The target is a WYL domain-containing protein from Pirellulaceae.

Target sequence: MNRIKSSQQASSRSHAISRVRQQVSKAMRDPDRWVIRITYRDADGVVTDRRVSPTRWKNDYLFRALCTGRGDHRQFDIRRIESIKLDNAADVLMHEGVIKK

Starting minibinder sequence: QSTFDVAYARVAAADAAADADADNAGFTEEDRRIIESMSPEGREGLGRYFLGLRMMASGKLTPEQRARVREYLEALDAFVERLRQ

Backbone model:
């Protein structure tokens, strides 16, 4: 086991979760400007890359979002997000590849 | 105007409800049948269409941005409708 198991790691994970919550909330407030791009580990351990528009919080950990790649609305758990960044919503909307196929 | 505008409005309303726990709450049985029959390309087009509707509903777009979003919504609607076959 090469992981560090300490109070420092517990604190780092709490900050990571807080940062994810902040990014989700930012995209939720301004859906005209932002979507989030996440890597997400589902209950089966499968990691996927998604661009989603958060719509509302259910609780401190769970939020609902529009999955822009599939037209689905579903629930996500911020504790299962492995990476997150904000993407420009207009760029996601206006990507020519799908229309021009 | 499109079938998907009405479906999105129902989903957005259901999503705002405190008891919206199910994936795709607000879709009717007919909505689900249509969506489940779509190709991956169609599903992506629909997802982008819904994003555009959500952006328009925000009320935060500048006039230039609104015009551009509307243009893409029209193109996406036509694209998705063709793929519904």
């Amino acid at each position: 086991m090469n992981r560090i198991k300490s109070s420092q790691q517990a604190s780092s994970r709490s900050h990571a979760i807080s940062r994810v919550r902040q990014q989700v909330s930012k995209a939720m407030r301004d859906p005209d400007r932002w979507v989030i791009r996440i890597t997400y580990r589902d209950a089966d351990g499968v990691v996927t890359d998604r661009r989603v528009s958060p719509t509302r919080w259910k609780n401190d950990y769970l939020f609902r979002a529009l999955c822009t790649g599939r037209g689905d609305h579903r629930q996500f758990d911020i504790r299962r997000i492995e990476s997150i960044k904000l993407d420009n919503a207009a760029d996601v909307l206006m990507h020519e590849g799908v229309i021009k196929k | 105007q499109s079938t998907f505008d009405v479906a999105y409005a129902r989903v957005a309303a259901a999503d705002a409800a405190a008891d919206a726990d199910a994936d795709n709450a607000g879709f009717t049985e007919e909505d689900r049948r249509i969506i489940e029959s779509m190709s991956p390309e169609g599903r992506e087009g629909l997802g982008r269409y819904f994003l555009g509707l959500r952006m328009m509903a925000s009320g935060k777009l500048t006039p230039e941005q609104r015009a551009r979003v509307r243009e893409y919504l029209e193109a996406l609607d036509a694209f998705v409708e063709r793929l519904r076959q």

All structures and binding effects here are predicted, not measured.

Q: The starting binder is the first incumbent, the design to beat. Its loop residue D23 touches target R74, while in helix 4, V69 meets target L93 and F79 meets target V98 and I99. What does D23Y/V69W/F79V do?

A: Predicted affinity decreases sharply, and no reliable pose emerges. Crowding at 69 or lost packing at 79 could contribute, but the mutations cannot be separated.

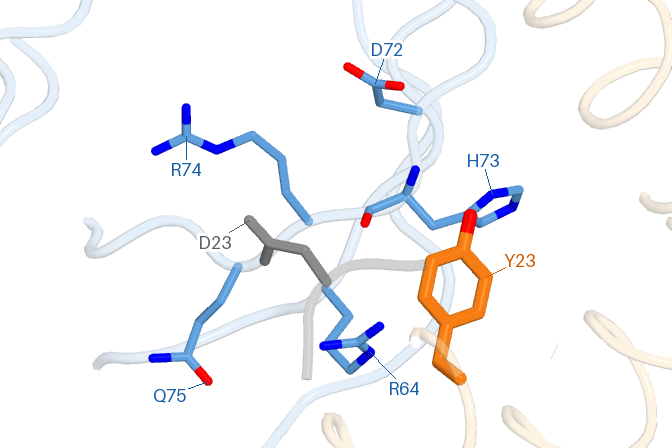
D23Y overlaid on the incumbent's pose, with the old side chain gray, the new orange, and target R64 and D72 to Q75 blue. These views use one predicted model apiece and draw its polar contacts as dashes; a bond that most other predictions lack is treated as absent in the text.

Q: In the binder's loop, A20 makes backbone hydrogen bonds to target R56 and R64, and D21 pairs with target K58. In helix 3, M55 contacts target D32, A89, A90 and L93. How does A20Y/D21Y/M55E fare?

A: There is a large decrease in predicted affinity, with no dependable pose. Losing a salt bridge and putting charge into a largely nonpolar patch beside target D32 are plausible causes.

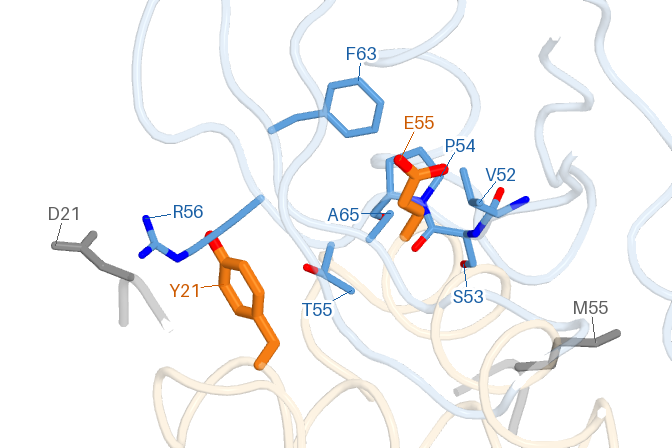
M55E and D21Y overlaid on the incumbent's pose, with target V52 to R56.

Q: Binder N24, E44 and R48 hydrogen-bond, backbone to backbone, with target H73, G69 and T68 respectively. What follows from N24E/E44L/R48E?

A: Predicted affinity decreases greatly, and the binder's placement is uncertain. Possibly E48 cannot replace the arginine's additional hydrogen bonds to the target backbone at L93 and H95.

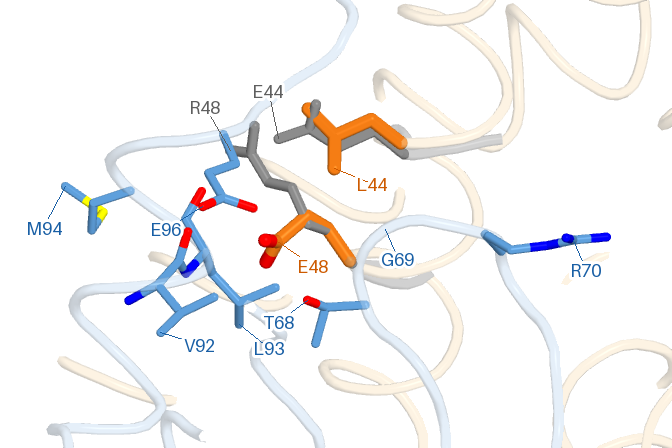
R48E and E44L with target T68, G69, R70 and L93.

Q: Binder R54, in helix 3, hydrogen-bonds to target S53 and the backbone of target P54. D23 touches target R74, and R48 holds target L93 and H95. What about D23E/R48L/R54Y?

A: The step brings a steep decrease in predicted affinity. E23 has no lasting contact, L48 rests against target V92 and L93, and Y54 against target P31 and T55. Both arginines' hydrogen bonds are gone, suggesting that packing alone is a poor substitute.

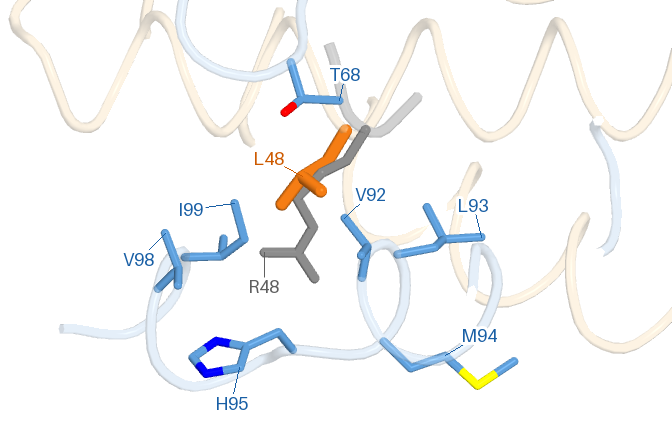
R48L with target T68, V92, L93 and H95.

Q: Binder A57, in helix 3, makes no consistent target contact. Does A57R matter?

A: Predicted affinity decreases. R57 finds no partner either. Binder Y72 gains a hydrogen bond to target L93, while binder D15 loses its bonds to target T55, R56 and R64. The contacts do not explain these distant effects.

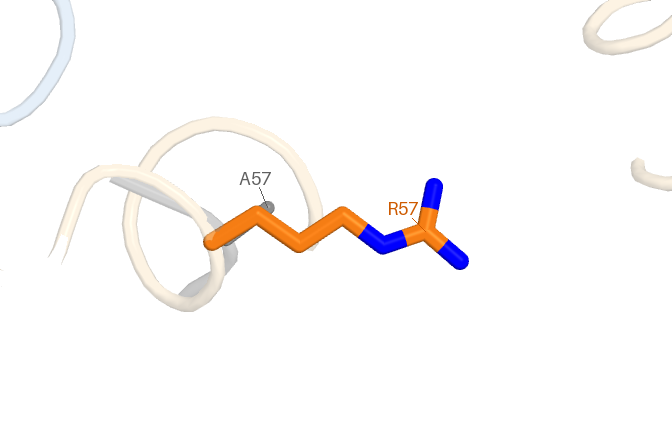
A57R, with no target residue near enough to draw.

Q: Binder A25, in the loop, grazes target R64; R48 bonds to target T68, L93 and H95; and L73, in helix 4, has no stable contact. What does A25P/R48K/L73G do?

A: Predicted affinity increases, making this the incumbent. P25 and G73 add no contacts, and K48 keeps the bonds to target T68 and H95. Binder N24 gains a hydrogen bond to target D72, and binder L46 and S58 now meet target G71 and P31 respectively, although binder K60 loses its polar contacts. Proline may stiffen the loop, but no mutation can be credited alone.

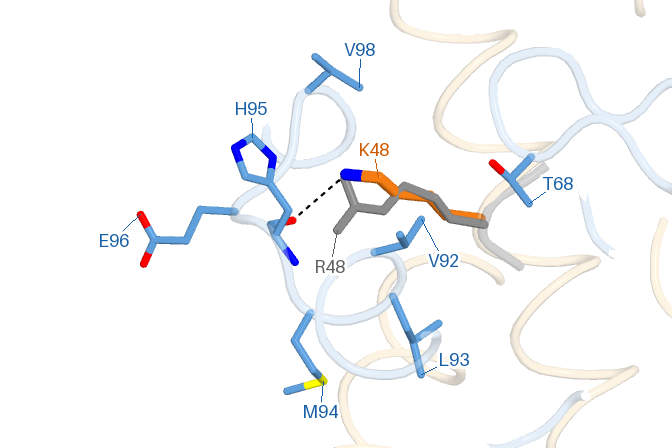
R48K with target T68, L93, H95 and V98.

Q: Binder E44, in helix 3, contacts target G69 and V98. In helix 4, E64 brushes target M94 and V69 meets target L93. How does E44M/E64F/V69Y compare?

A: Predicted affinity decreases substantially, without a trustworthy pose. As with W69, an aromatic ring may be too large here, though neither was tested alone.

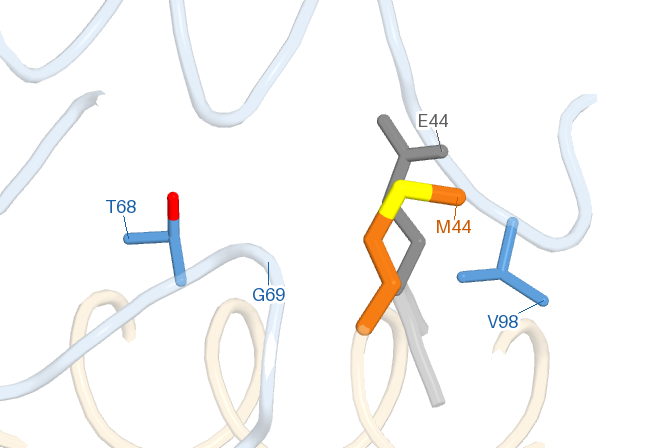
E44M with target T68, G69 and V98.

Q: Binder R54 bonds to target S53 and P54. In helix 4, Q65 lies against target L93 and M94, and A75 has no regular partner. What happens with R54F/Q65I/A75F?

A: A large decrease in predicted affinity follows, and the pose is unresolved. Phenylalanine cannot supply arginine's side-chain hydrogen bonds, which Y54 also lost, so that may be part of the cost.

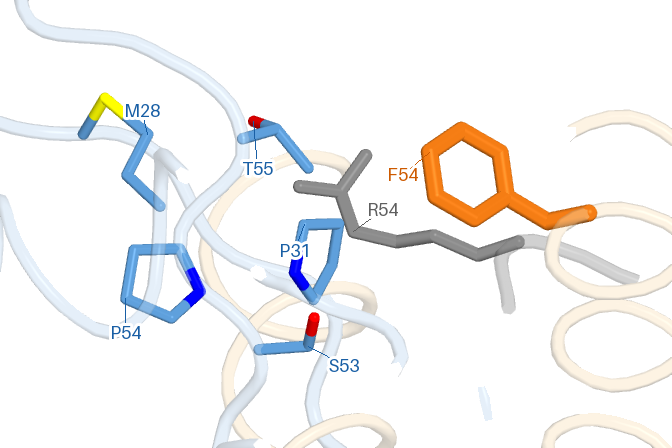
R54F overlaid on the incumbent's pose, with target P31, S53, P54 and T55.

Q: Binder D15 (helix 1), D21 (loop) and R43 (helix 3) form salt bridges with target R64, K58 and D72 respectively. What is the effect of D15F/D21E/R43D?

A: Predicted affinity decreases sharply, leaving no credible pose. Charge matching probably suffers: F15 cannot form a salt bridge, and D43 would face the acidic target D72.

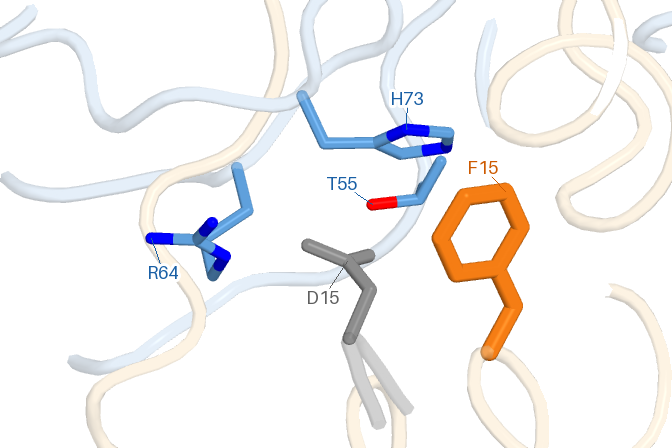
D15F overlaid on the incumbent's pose, with target T55, R64 and H73.

Q: Binder V6, in helix 1, makes no consistent target contact. Does V6R matter?

A: Predicted affinity increases, and V6R joins the incumbent. R6 has no stable contact either, but binder D21 gains a backbone hydrogen bond to target R64. The benefit seems indirect, and its mechanism is unclear.

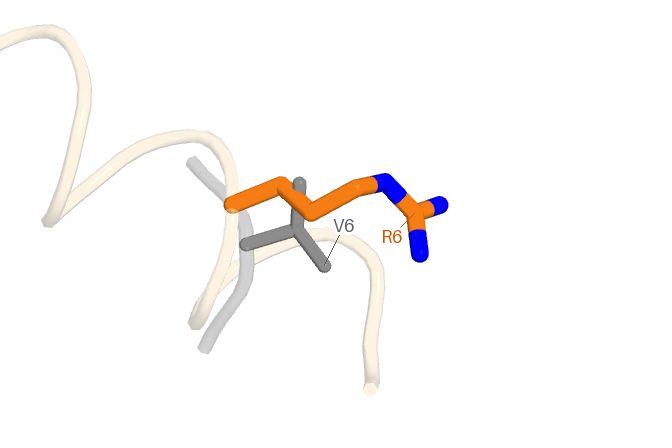
V6R, with no target residue near enough to draw.

Q: Binder Y8, in helix 1, rests against target H73. What does Y8D do?

A: It decreases predicted affinity. D8 hardly reaches the histidine, and binder A17 and A20 lose backbone hydrogen bonds. The aromatic ring probably offers a packing surface that a short carboxylate cannot.

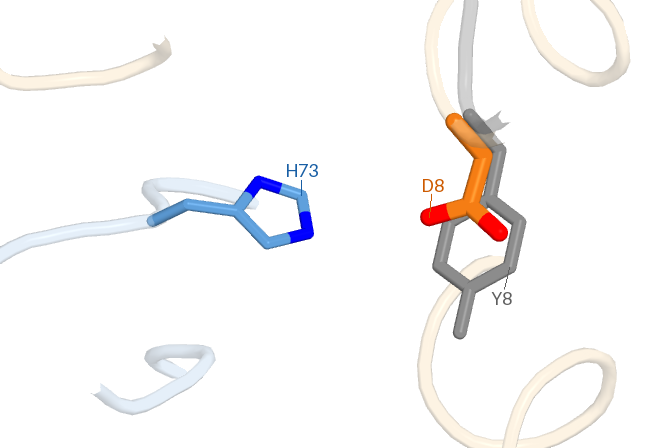
Y8D with target H73.

Q: Binder D23 skims target H73 and R74. In helix 3, E41 grazes target V98, and F50 covers target L66 and G71. What follows from D23K/E41A/F50L?

A: Predicted affinity decreases greatly. K23 gains a salt bridge to target D72 but sits near the positive target R70. A41 changes little, while L50 loses target G71. Repulsion and reduced packing may outweigh the new pairing.

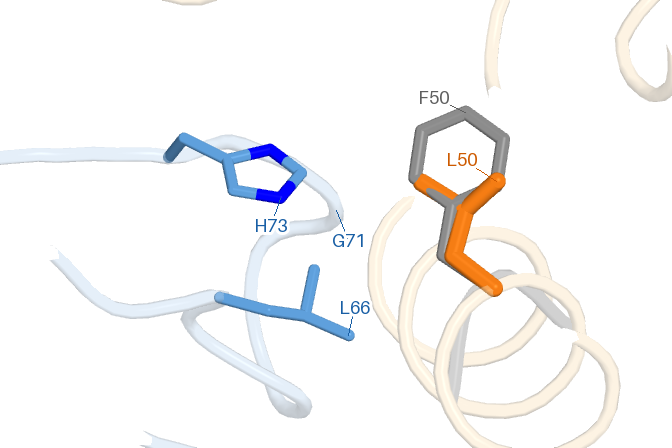
F50L with target L66, G71 and H73.

Q: Binder N24 hydrogen-bonds to target D72 and H73, E44 bonds to target G69, and E71, in helix 4, brushes target I99. How does N24H/E44Y/E71W fare?

A: The decrease in predicted affinity is large. H24 touches target D72, Y44 target G69 and G97, and W71 target I99. The hydrogen bonds at 24 and 44 disappear, and the added bulk apparently does not compensate.

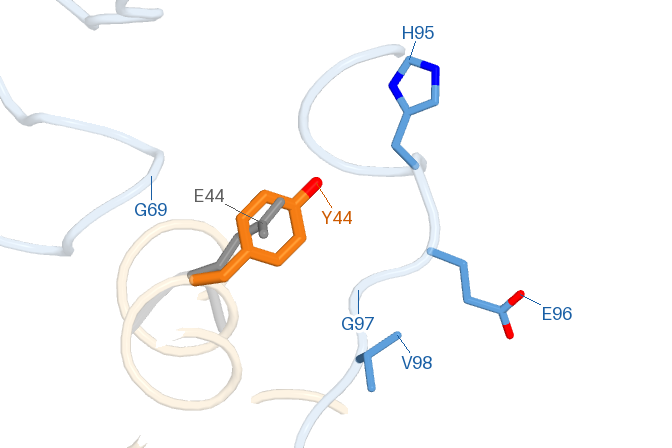
E44Y with target G69, G97 and V98.

Q: Binder K48 bonds to the target backbone at T68 and H95. What does the reversion K48R do?

A: Predicted affinity is essentially unchanged, so the incumbent keeps K48. R48 retains both bonds and adds packing against target H95 and V98, while binder L51 loses target L93. Either basic residue seems suitable, which suggests the earlier gain owed more to A25P, L73G or both.

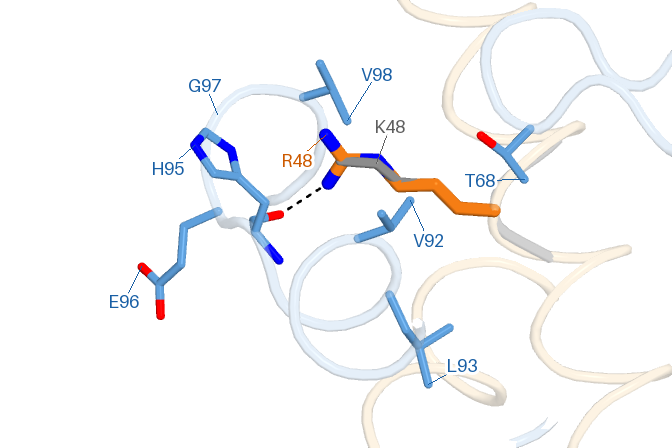
K48R with target T68, L93, H95 and V98.

Q: Binder N24 bonds to target D72 and H73; M55 contacts target D32, A89 and L93; and R68, in helix 4, bonds to the backbone of target M94. What about N24A/M55S/R68L?

A: Predicted affinity decreases steeply, with no reliable placement. The step removes two hydrogen-bonding side chains and a long nonpolar one, and any of these losses could matter.

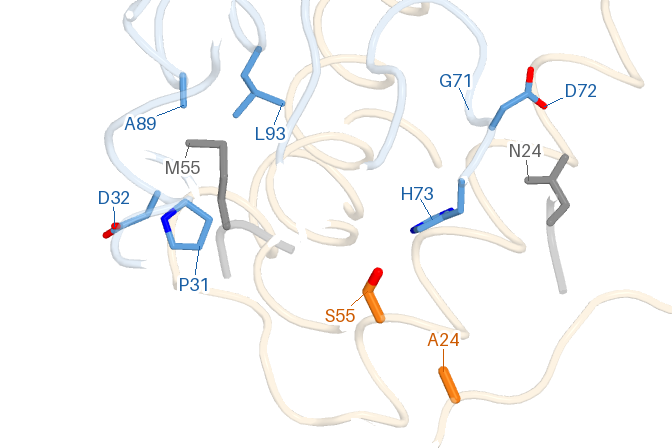
M55S and N24A overlaid on the incumbent's pose, with target D32, D72, H73, A89 and L93.

Q: Binder E41 and E64 lightly touch target V98 and M94 respectively, while R43 pairs with target D72 and bonds to the backbone of target R70. What does E41M/R43S/E64A do?

A: It greatly decreases predicted affinity. M41 and A64 remain marginal, S43 merely touches target R70, and helix 1 loses contacts. Serine's short reach and lack of charge may be responsible.

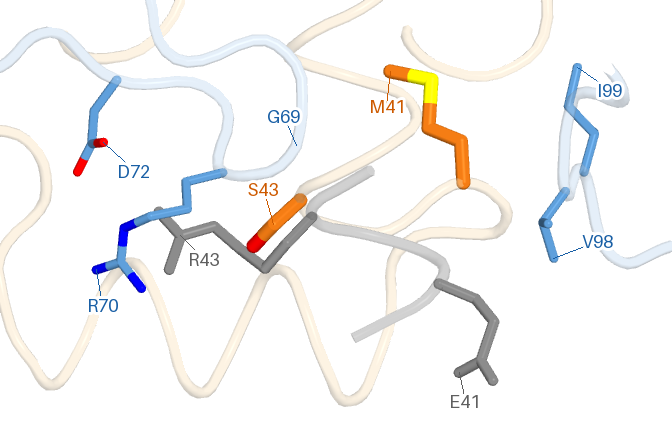
R43S and E41M with target R70, D72, V98 and I99.

Q: Binder D15 bonds to target T55, R56 and R64, E44 bonds to target G69, and Q65 meets target L93 and M94. How does D15W/E44N/Q65L compare?

A: Predicted affinity decreases sharply, and the pose moves. W15 contacts only target H73, N44 just grazes target T68 and G69, and L65 adds target A90. Losing the aspartate's polar network may unseat helix 1.

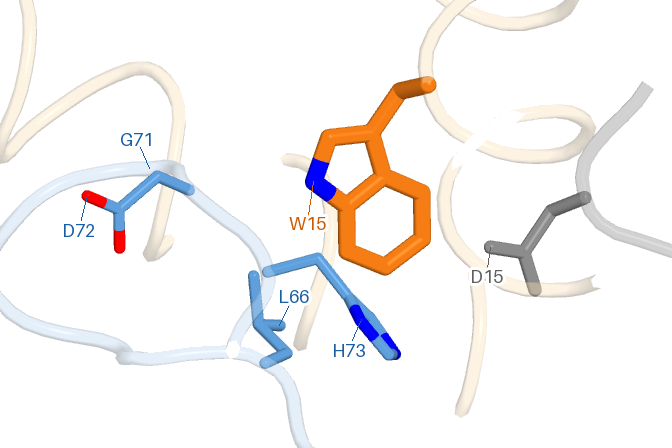
D15W, with the old binder overlaid on the new pose, beside target L66, G71, D72 and H73.

Q: Binder L46, in helix 3, sits against target G71. What happens with L46Y?

A: This single mutation causes a large decrease in predicted affinity. Y46 scarcely contacts the glycine, binder Y8 loses target H73, and binder D15 loses its salt bridge to target R64. The larger ring probably fits poorly and disturbs helix 1.

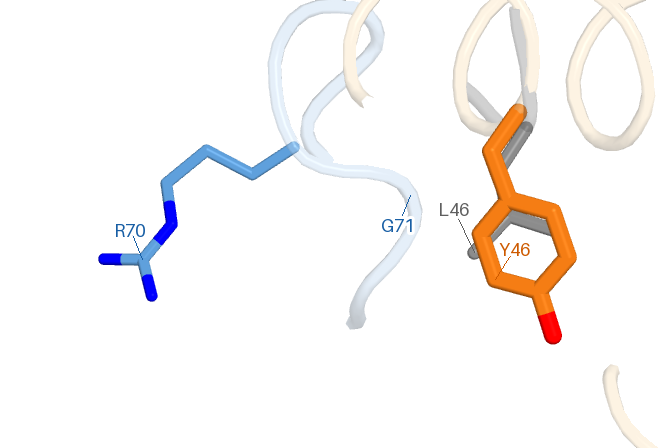
L46Y with target R70 and G71.

The best design carries V6R/A25P/R48K/L73G, with a confidently modelled interface and a large increase in predicted affinity over the start.

Final sequence: QSTFDRAYARVAAADAAADADADNPGFTEEDRRIIESMSPEGREGLGKYFLGLRMMASGKLTPEQRARVREYGEALDAFVERLRQ

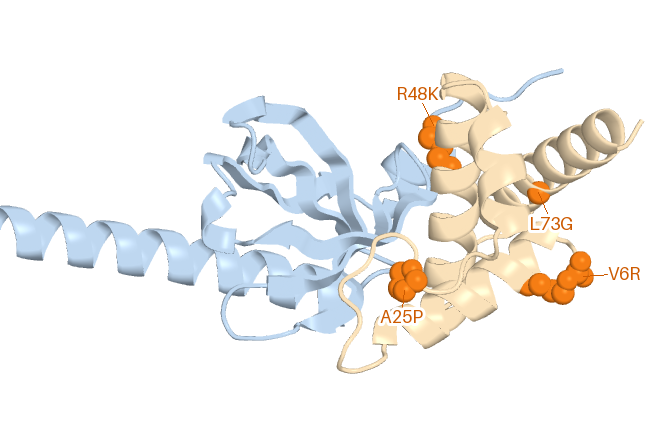
The final complex, with the target pale blue, the binder pale orange and side chains that differ from the start as orange spheres.

The predictions favor a binder that matches this target's charges and hydrogen-bonds to its exposed backbone. Acidic binder D15 and D21 face target R64 and K58, while binder N24 and R43 engage target R70, D72 and H73. Lysine or arginine suits binder position 48, and binder R54 bonds to target S53 and P54. Packing comes from the binder's aromatic Y8 against target H73, its L46 and F50 over target G71, and its L51, M55, V69 and Y72 around target L93.

Single mutations argue against aspartate at binder position 8, tyrosine at 46 and arginine at 57, and for arginine at 6, so even positions without target contacts matter. Combined mutations suggest, less specifically, avoiding charge reversal at 43 or 48, acidic or small residues at 55, replacement of E44, and trading hydrogen bonds for hydrophobic bulk.